User: The target is dynein axonemal light chain 1: MDAALNQLVSCEKLSLSTNTIERITNLNGLKSLKILSLGRNNIKNLSGLDAVSDTLEQLWISYNLIEKLKGIQVLKKLMVLYMTNNLVKDWAEFQKLSDLPSLVELNFVGNPLEEKHSSDGDWKDHALKRLPNLNKLDGDNIVKDTGDDDDDDA

The starting binder is: SELRVEIEIPGFRYRFIDGRLVAQRNLDPGRRPPEVRAVRSRRRPADDARDLEIEFADGSVIRLSLDVRR

This is the structural model for those sequences.
């Protein structure tokens, strides 16, 4: 127990990509984990992330079967979320990403919600309205209104 | 049904396939990589778990239990 805990504290990146994983479990000893890669698995939900919520900065979970984002809200340190090619289809689920206070980079291409609004030409506008703190969306750097006029008055 | 695991500790990356160390990379050229002493891999058919235990020469251990679809 103690030796395993010490080594798990030092592990900063874990990749379990391409493993047919269905559930996120058994991460409790990874007290230093900053990057978790779960791409190309069969994950449907985000339960199990509590174990790494204090440290995780990046979650790479593209090419899974995620429809609902319940559980994502525990990741208070999360700065980068790659979840291309999942199954999120409505804005109510997408809005849950606004509970992530540190999130600045998102890949969401290939979800039904994104595909619908990209065909209508309004994906970026709607996504950035809900997540105004993003610096990068789907690989594109987001140019912020500089507020130059505000700076002149301040 | 290969179990693919890659881990990083500060300065080093290790890749395991089906319980075997297949690659390691020094990300910090001034240091020597911690040596992997043993890798134990087990399938538990009764509960679909794939257990992996990686032991380093300093006695440190990483343990994973992955719920994979059969």
């Amino acid at each position: 127990m103690d030796a395993a805990l010490n080594q798990l504290v030092s592990c900063e990146k874990l990749s379990l990509s391409t493993n047919t994983i269905e559930r996120i479990t058994n991460l409790n000893g990874l007290k230093s984990l900053k990057i978790l890669s779960l791409g190309r698995n069969n994950i449907k939900n985000l339960s199990g992330l509590d174990a790494v919520s204090d440290t995780l900065e990046q979650l790479w979970i593209s090419y899974n079967l995620i429809e609902k984002l319940k559980g994502i809200q525990v990741l208070k340190k999360l700065m980068v979320l790659y979840m291309t090619n999942n199954l999120v289809k409505d804005w109510a689920e997408f809005q849950k990403l606004s509970d992530l206070p540190s999130l600045v980079e998102l890949n969401f291409v290939g979800n039904p919600l994104e595909e619908k609004h990209s065909s209508d030409g309004d994906w970026k506008d709607h996504a950035l309205k809900r997540l105004p703190n993003l610096n990068k969306l789907d690989g594109d750097n987001i140019v912020k209104d500089t507020g130059d006029d505000d700076d002149d008055d301040a | 049904s290969e179990l693919r695991v890659e881990i990083e500790i500060p300065g080093f990356r290790y890749r395991f396939i089906d319980g075997r160390l297949v690659a390691q990379r020094n990300l910090d050229p001034g240091r020597r990589p911690p040596e992997v002493r043993a890798v134990r891999s087990r399938r538990r058919p009764a509960d679909d778990a794939r257990d992996l235990e990686i032991e380093f020469a300093d006695g440190s251990v990483i343990r994973l239990s992955l719920d994979v679809r059969r």

Model: All structures and binding outcomes here are computed predictions, not measurements.

User: The first trial is Leu3→Ala/Arg63→Tyr. Binder Leu3, in a loop, grazes target Asn19; Arg63, on strand 6, grazes target Asn26. What is the predicted consequence, in brief?

Model: A steep decline. The model cannot place the variant reliably, which such faint contacts don't explain. The starting design remains the parent.

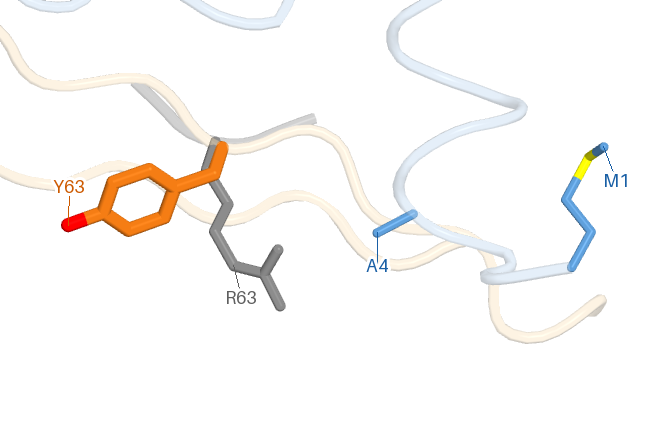
Arg63→Tyr, with the old side chain gray, the new one orange, and target Met1 and Ala4 blue. Here and below, any dashes link polar atoms that lie close in one sampled model; a bond that most other predictions lack is treated as absent in the text.

User: Does Leu21→Phe/Arg69→Ala improve binding? Binder Leu21, on strand 3, has no lasting contact; loop residue Arg69 salt-bridges target Glu22.

Model: Yes, by prediction, and it becomes the parent. Phe21 stays uninvolved, while Ala69 touches target Thr20 and Glu22 and hydrogen-bonds to Thr20's backbone. A small side chain may let the backbones meet, though neither substitution is tested alone.

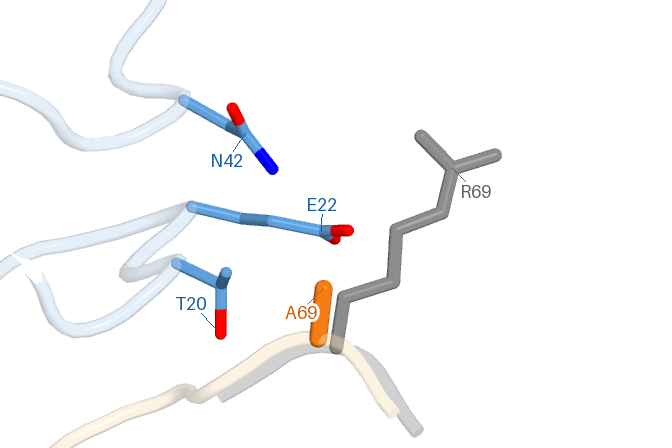
Arg69→Ala beside target Thr20, Glu22 and Asn42.

User: On strand 1, Glu6 pairs backbones with target Ser15, and Glu8 with target Glu12 and Lys13, also salt-bridging the latter. Strand 5's Phe56 lacks stable contacts. Should Glu6→Ala/Glu8→Lys/Phe56→Tyr keep, gain or lose binding?

Model: It is likely to lose heavily. No convincing complex forms, perhaps partly because Lys8 would repel target Lys13.

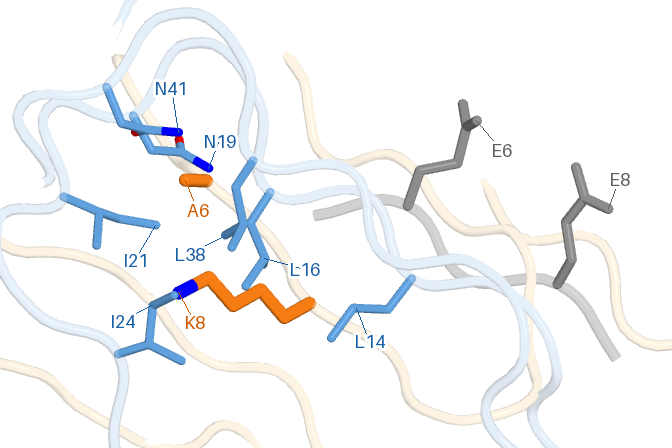
Glu6→Ala/Glu8→Lys overlaid on the parent's pose, with target Leu14, Leu16 and Asn19.

User: Is the binder improved by Asp58→Ser/Leu66→Phe/Asp67→Val? Loop residue Asp58 touches target Leu5 and Leu8. On strand 6, Leu66 touches target Leu16, and Asp67 target Glu22 and Arg23.

Model: In the model it appears so, and all three carry forward. Ser58 meets target Gln7, Phe66 covers target Leu16, Ile21 and Ile24, and backbone pairing spreads to target Arg23, Thr25 and Asn26. Greater hydrophobic burial and longer pairing probably both help.

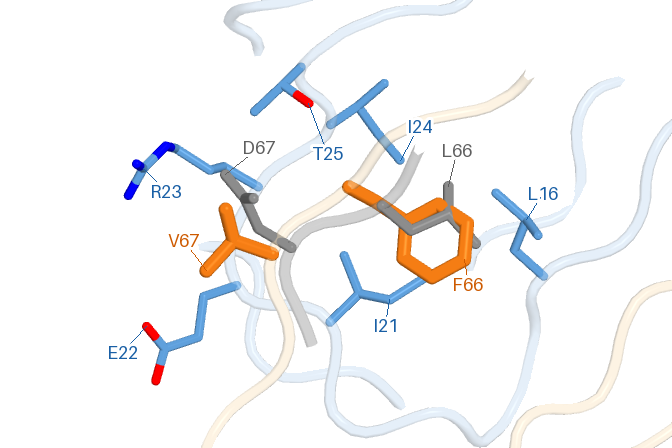
Leu66→Phe/Asp67→Val beside target Leu16, Ile21, Glu22, Arg23 and Ile24.

User: Tell me if Leu3→Gln/Phe66→Ile compromises binding. Leu3 now rests on target Asn19, and Phe66 on that hydrophobic patch.

Model: Yes, predicted binding weakens. Gln3 only brushes target Asn19, and Ile66 keeps just target Ile21. Isoleucine, branching near the backbone, may lack the reach.

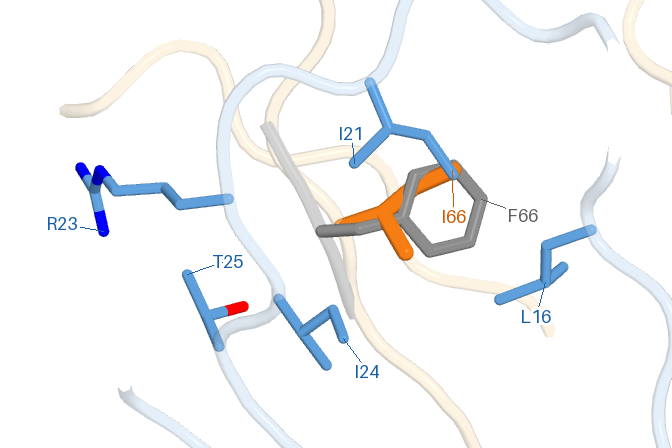
Phe66→Ile beside target Leu16, Ile21 and Ile24.

User: Is it correct that Phe66→Leu/Val67→Leu outperforms the parent? Phe66 spans the patch; Val67 pairs with target Glu22 and Arg23.

Model: No, it is predicted to underperform. Leu67 preserves the pairing, but Leu66 misses target Ile24 and the hydrogen bond to Thr25. Incomplete coverage may be the cost.

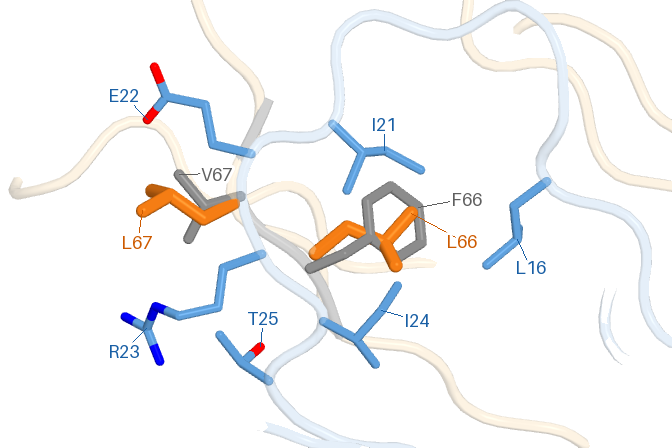
Phe66→Leu/Val67→Leu beside target Leu16, Ile21, Arg23 and Ile24.

User: In the binder's loops, Glu2 skims target Asn19, Pro34 skims target Gln7 and Val9, and Ala69 contacts target Thr20 and Glu22. Give the prediction for Glu2→Ser/Pro34→Lys/Ala69→Val.

Model: Decline. Ser2 changes little, Lys34 disengages, and Val69 adds packing on target Thr20 and Asn42. Binder Leu64 loses target Leu30, which may outweigh those gains.

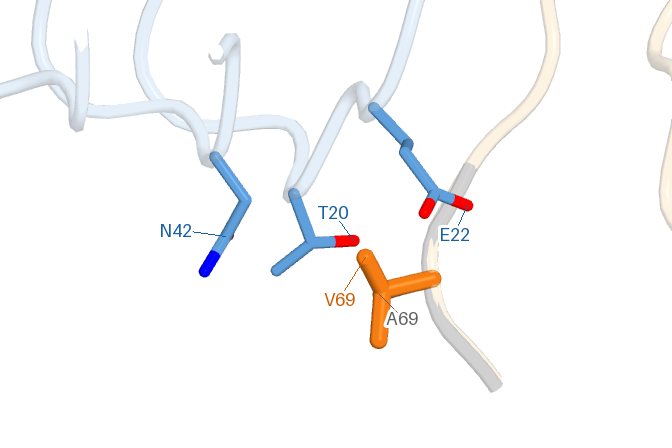
Ala69→Val beside target Thr20, Glu22 and Asn42.

User: Does Pro34→His/Val68→Ile/Ala69→Gln improve binding? It revisits two of those loop positions, plus strand 6's Val68, which touches target Ile21.

Model: No, modelled binding worsens. His34 meets target Val9 and Gln69 hydrogen-bonds to target Asn42, but Ile68 trades target Ile21 for Thr20, possibly a poorer hydrophobic match.

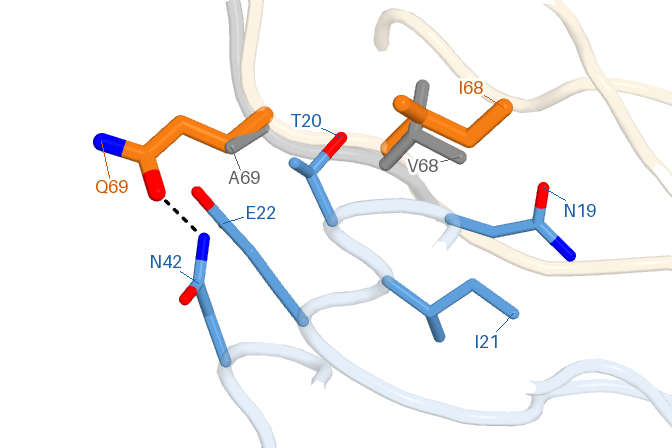
Val68→Ile/Ala69→Gln beside target Thr20, Ile21, Glu22 and Asn42.

User: On strand 1, Arg4's backbone hydrogen-bonds to target Asn19; on strand 6, Ser60 touches target Val9. Is Arg4→Asn/Ser60→Met expected to keep, gain or lose binding?

Model: Likely to lose it. Asn4 adds a hydrogen bond to target Thr18 and Met60 reaches target Ala4 and Gln7, but strand 1 loses packing on target Val9, Cys11 and Leu16. The bulkier methionine may unseat it.

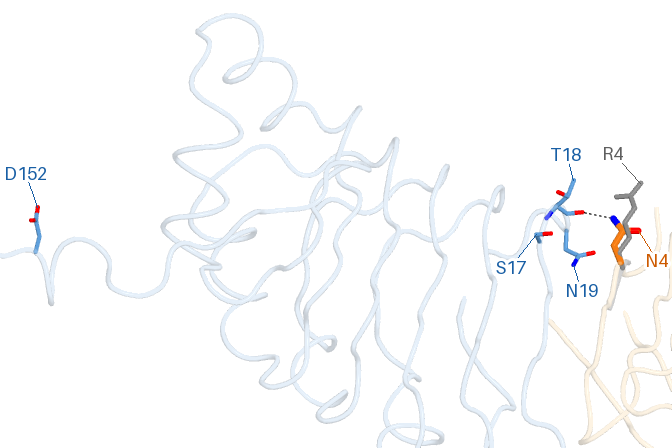
Arg4→Asn beside target Ser17, Thr18 and Asn19.

User: Is the binder improved by Ile9→Val/Leu64→Tyr? Strand 1's Ile9 lies against target Val9, Ser10 and Cys11; strand 6's Leu64 against target Leu14 and Leu30.

Model: It appears not; predicted binding falls sharply. The new valine loses target Val9, Tyr64 loses target Leu30, and binder Ser65 unpairs from target Asn26. Tyrosine may be too large and polar here.

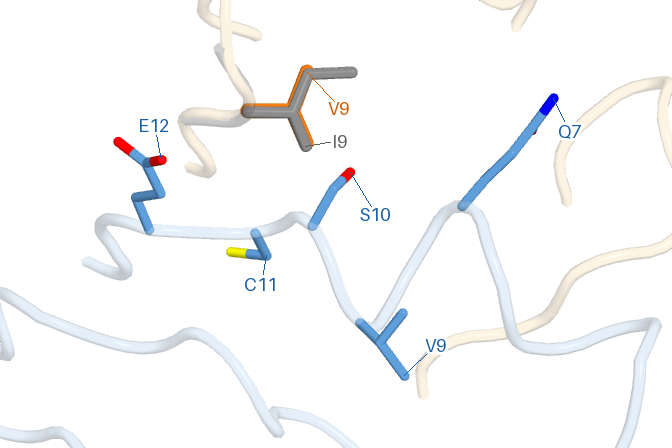
Ile9→Val beside target Val9, Ser10 and Cys11.

User: Tell me if Arg15→Gln/Phe66→Trp compromises binding. Strand 2's Arg15 has no regular target partner; Phe66 covers the hydrophobic patch.

Model: No, computed binding is about the same, so the parent stays. Gln15 remains uninvolved, and Trp66 retains target Leu16, Ile21 and Ile24, suggesting room for a larger ring.

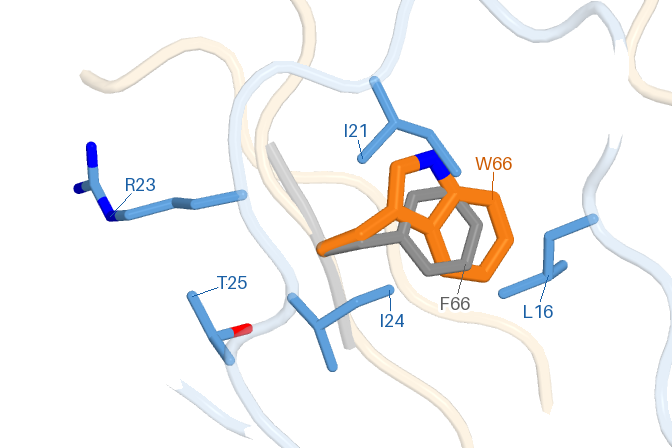
Phe66→Trp beside target Leu16, Ile21 and Ile24.

User: Does Pro10→Gly/Phe66→Ser outperform the parent? Loop residue Pro10 rests on target Ser10 and Glu12, and Phe66 on the same patch.

Model: No, it is predicted to underperform badly. Gly10 swaps packing for a hydrogen bond to target Glu12, Ser66 touches only target Ile21, and strand 6 loses much of its pairing. Small, polar serine probably cannot anchor that strand.

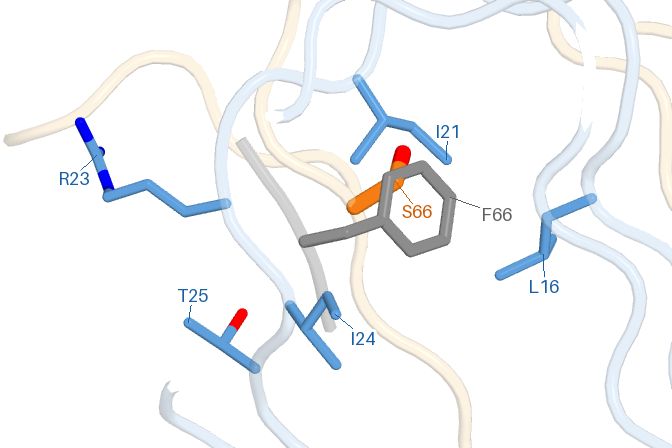
Phe66→Ser beside target Leu16, Ile21 and Ile24.

User: Strand 5's Leu52 makes no persistent contact, while Leu64 touches target Leu14 and Leu30. What is predicted for Leu52→Phe/Leu64→Ile?

Model: Improvement. This becomes the parent. Ile64 touches target Leu14, Leu16 and Leu27, so its shape may suit these leucines better. Phe52 gains no contact but could help indirectly.

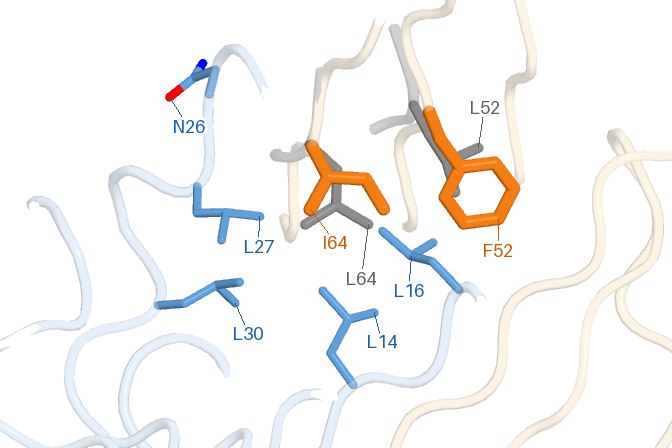
Leu52→Phe/Leu64→Ile with target Leu14, Leu16, Leu27 and Leu30.

User: Does Glu6→Phe/Ile7→Val/Pro10→Ser improve binding? Glu6 pairs with target Ser15, neighboring Ile7 touches target Cys11, and Pro10 target Ser10 and Glu12.

Model: No, expected binding is far worse. Phe6 and Val7 keep those partners, but Ser10 replaces packing with a hydrogen bond to target Glu12. The salt bridge to target Lys13 disappears, as does Ile64's contact with target Leu16. Losing proline's rigidity may loosen this edge.

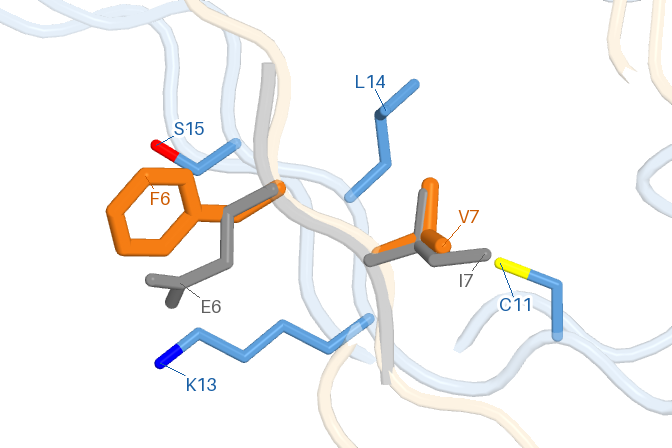
Glu6→Phe/Ile7→Val beside target Cys11, Lys13 and Ser15.

User: Ile9 now touches target Ser10 and Cys11, strand 5's Ala49 lacks a stable contact, and Phe66 covers the patch. Should Ile9→Val/Ala49→Thr/Phe66→Leu keep, gain or lose binding?

Model: It is predicted to gain, and becomes the parent. Binder Val9 touches target Val9 and Ser10, Thr49 grazes target Thr25, and Leu66 now reaches target Leu16, Ile21 and Ile24. These contacts don't clearly explain the gain. The earlier losses with Ile9→Val and Phe66→Leu may reflect their accompanying substitutions or a different parent.

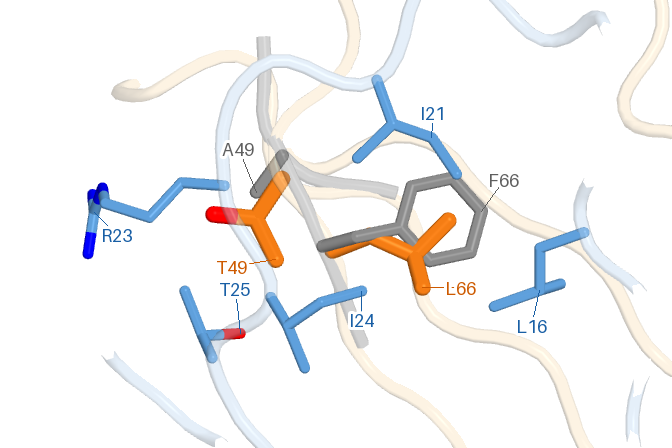
Ala49→Thr/Phe66→Leu with target Leu16, Ile21, Ile24 and Thr25.

User: Is the binder improved by Arg4→Val/Glu6→His? Their backbones hydrogen-bond to target Asn19 and Ser15, respectively.

Model: It appears not; predicted binding hardly changes, and the parent stays. Both bonds survive, presumably because they need no particular side chain.

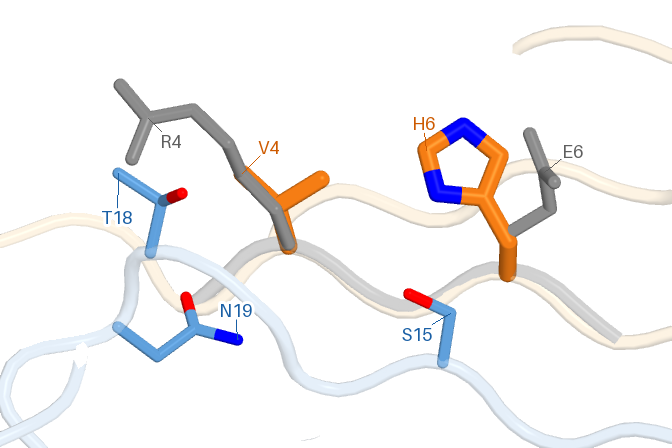
Arg4→Val/Glu6→His beside target Ser15, Thr18 and Asn19.

User: Tell me if Glu6→Pro/Ala69→Glu compromises binding. Glu6 pairs with target Ser15; Ala69 pairs with target Thr20 and touches Glu22.

Model: Yes, severely, according to the model, which finds no dependable arrangement. Proline lacks the amide hydrogen used in strand pairing, and Glu69 could repel target Glu22; either might be responsible.

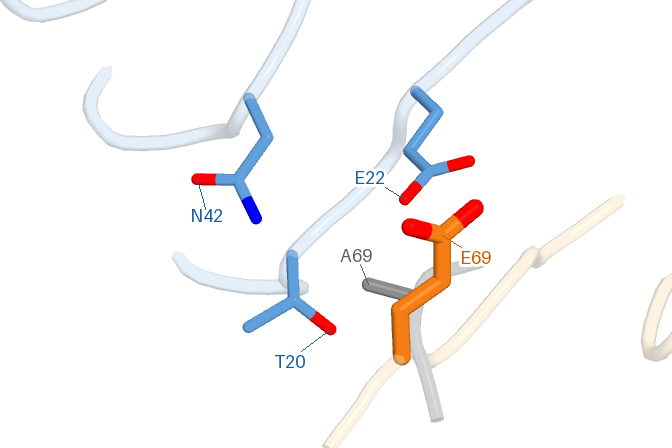
Ala69→Glu overlaid on the parent's pose, with target Thr20, Glu22 and Asn42.

User: Is it correct that Ile62→Met/Leu66→Met outperforms the parent? Strand 6's Ile62 touches target Cys11 and Leu30, and Leu66 spans the patch.

Model: No, predicted performance is on par, so the parent stays. Both methionines keep those contacts, probably because they are flexible and similarly hydrophobic.

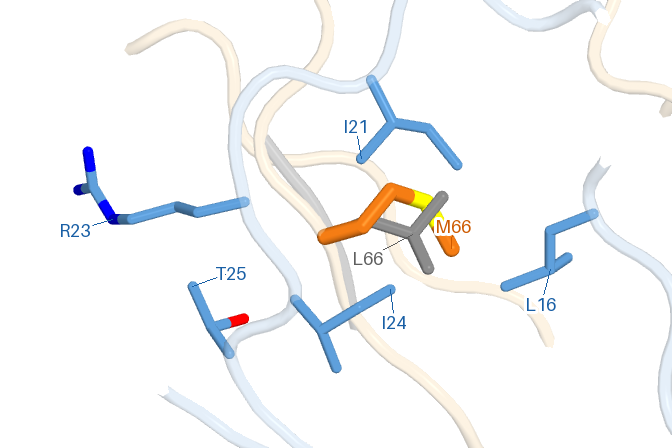
Leu66→Met beside target Leu16, Ile21 and Ile24.

User: Which design is best overall, and what does this target want?

Model: The best carries Ile9→Val/Leu21→Phe/Ala49→Thr/Leu52→Phe/Asp58→Ser/Leu64→Ile/Asp67→Val/Arg69→Ala and is predicted to bind far better than the start: SELRVEIEVPGFRYRFIDGRFVAQRNLDPGRRPPEVRAVRSRRRPADDTRDFEIEFASGSVIRISLVVAR

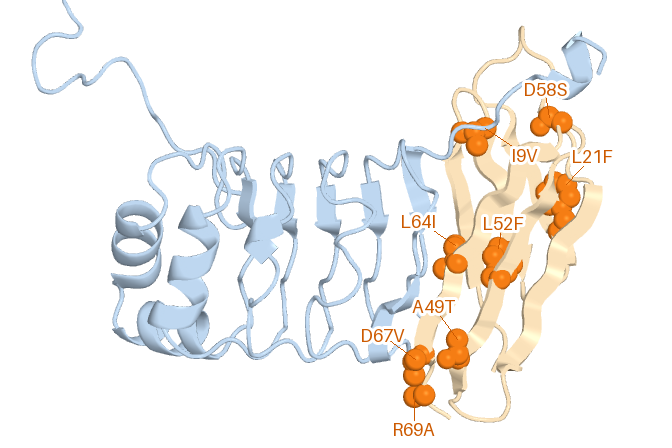
The final complex, with the target pale blue, the binder pale orange, and side chains differing from the start as orange spheres.

The predictions favor two binder strands pairing with the target's backbone. Binder positions 6 and 8 pair with target Glu12, Lys13 and Ser15, while 65, 67 and loop position 69 pair along target Thr20 to Asn26.

They also favor hydrophobic side chains on strand 6: isoleucine or methionine at 62, isoleucine at 64 against target Leu14 and Leu27, and a residue at 66 spanning target Leu16, Ile21 and Ile24. Phenylalanine, tryptophan, methionine and, in a suitable parent, leucine all manage that. The best design also keeps Glu8 opposite target Lys13, Pro10, Val67 and a small Ala69, while positions 4 and 6 tolerate some variety.

The predictions disfavor variants carrying proline at 6, lysine at 8, glycine or serine at 10, tyrosine at 64, serine or isoleucine at 66, or larger residues at 69. Because every trial combines substitutions, these individual preferences remain inferences.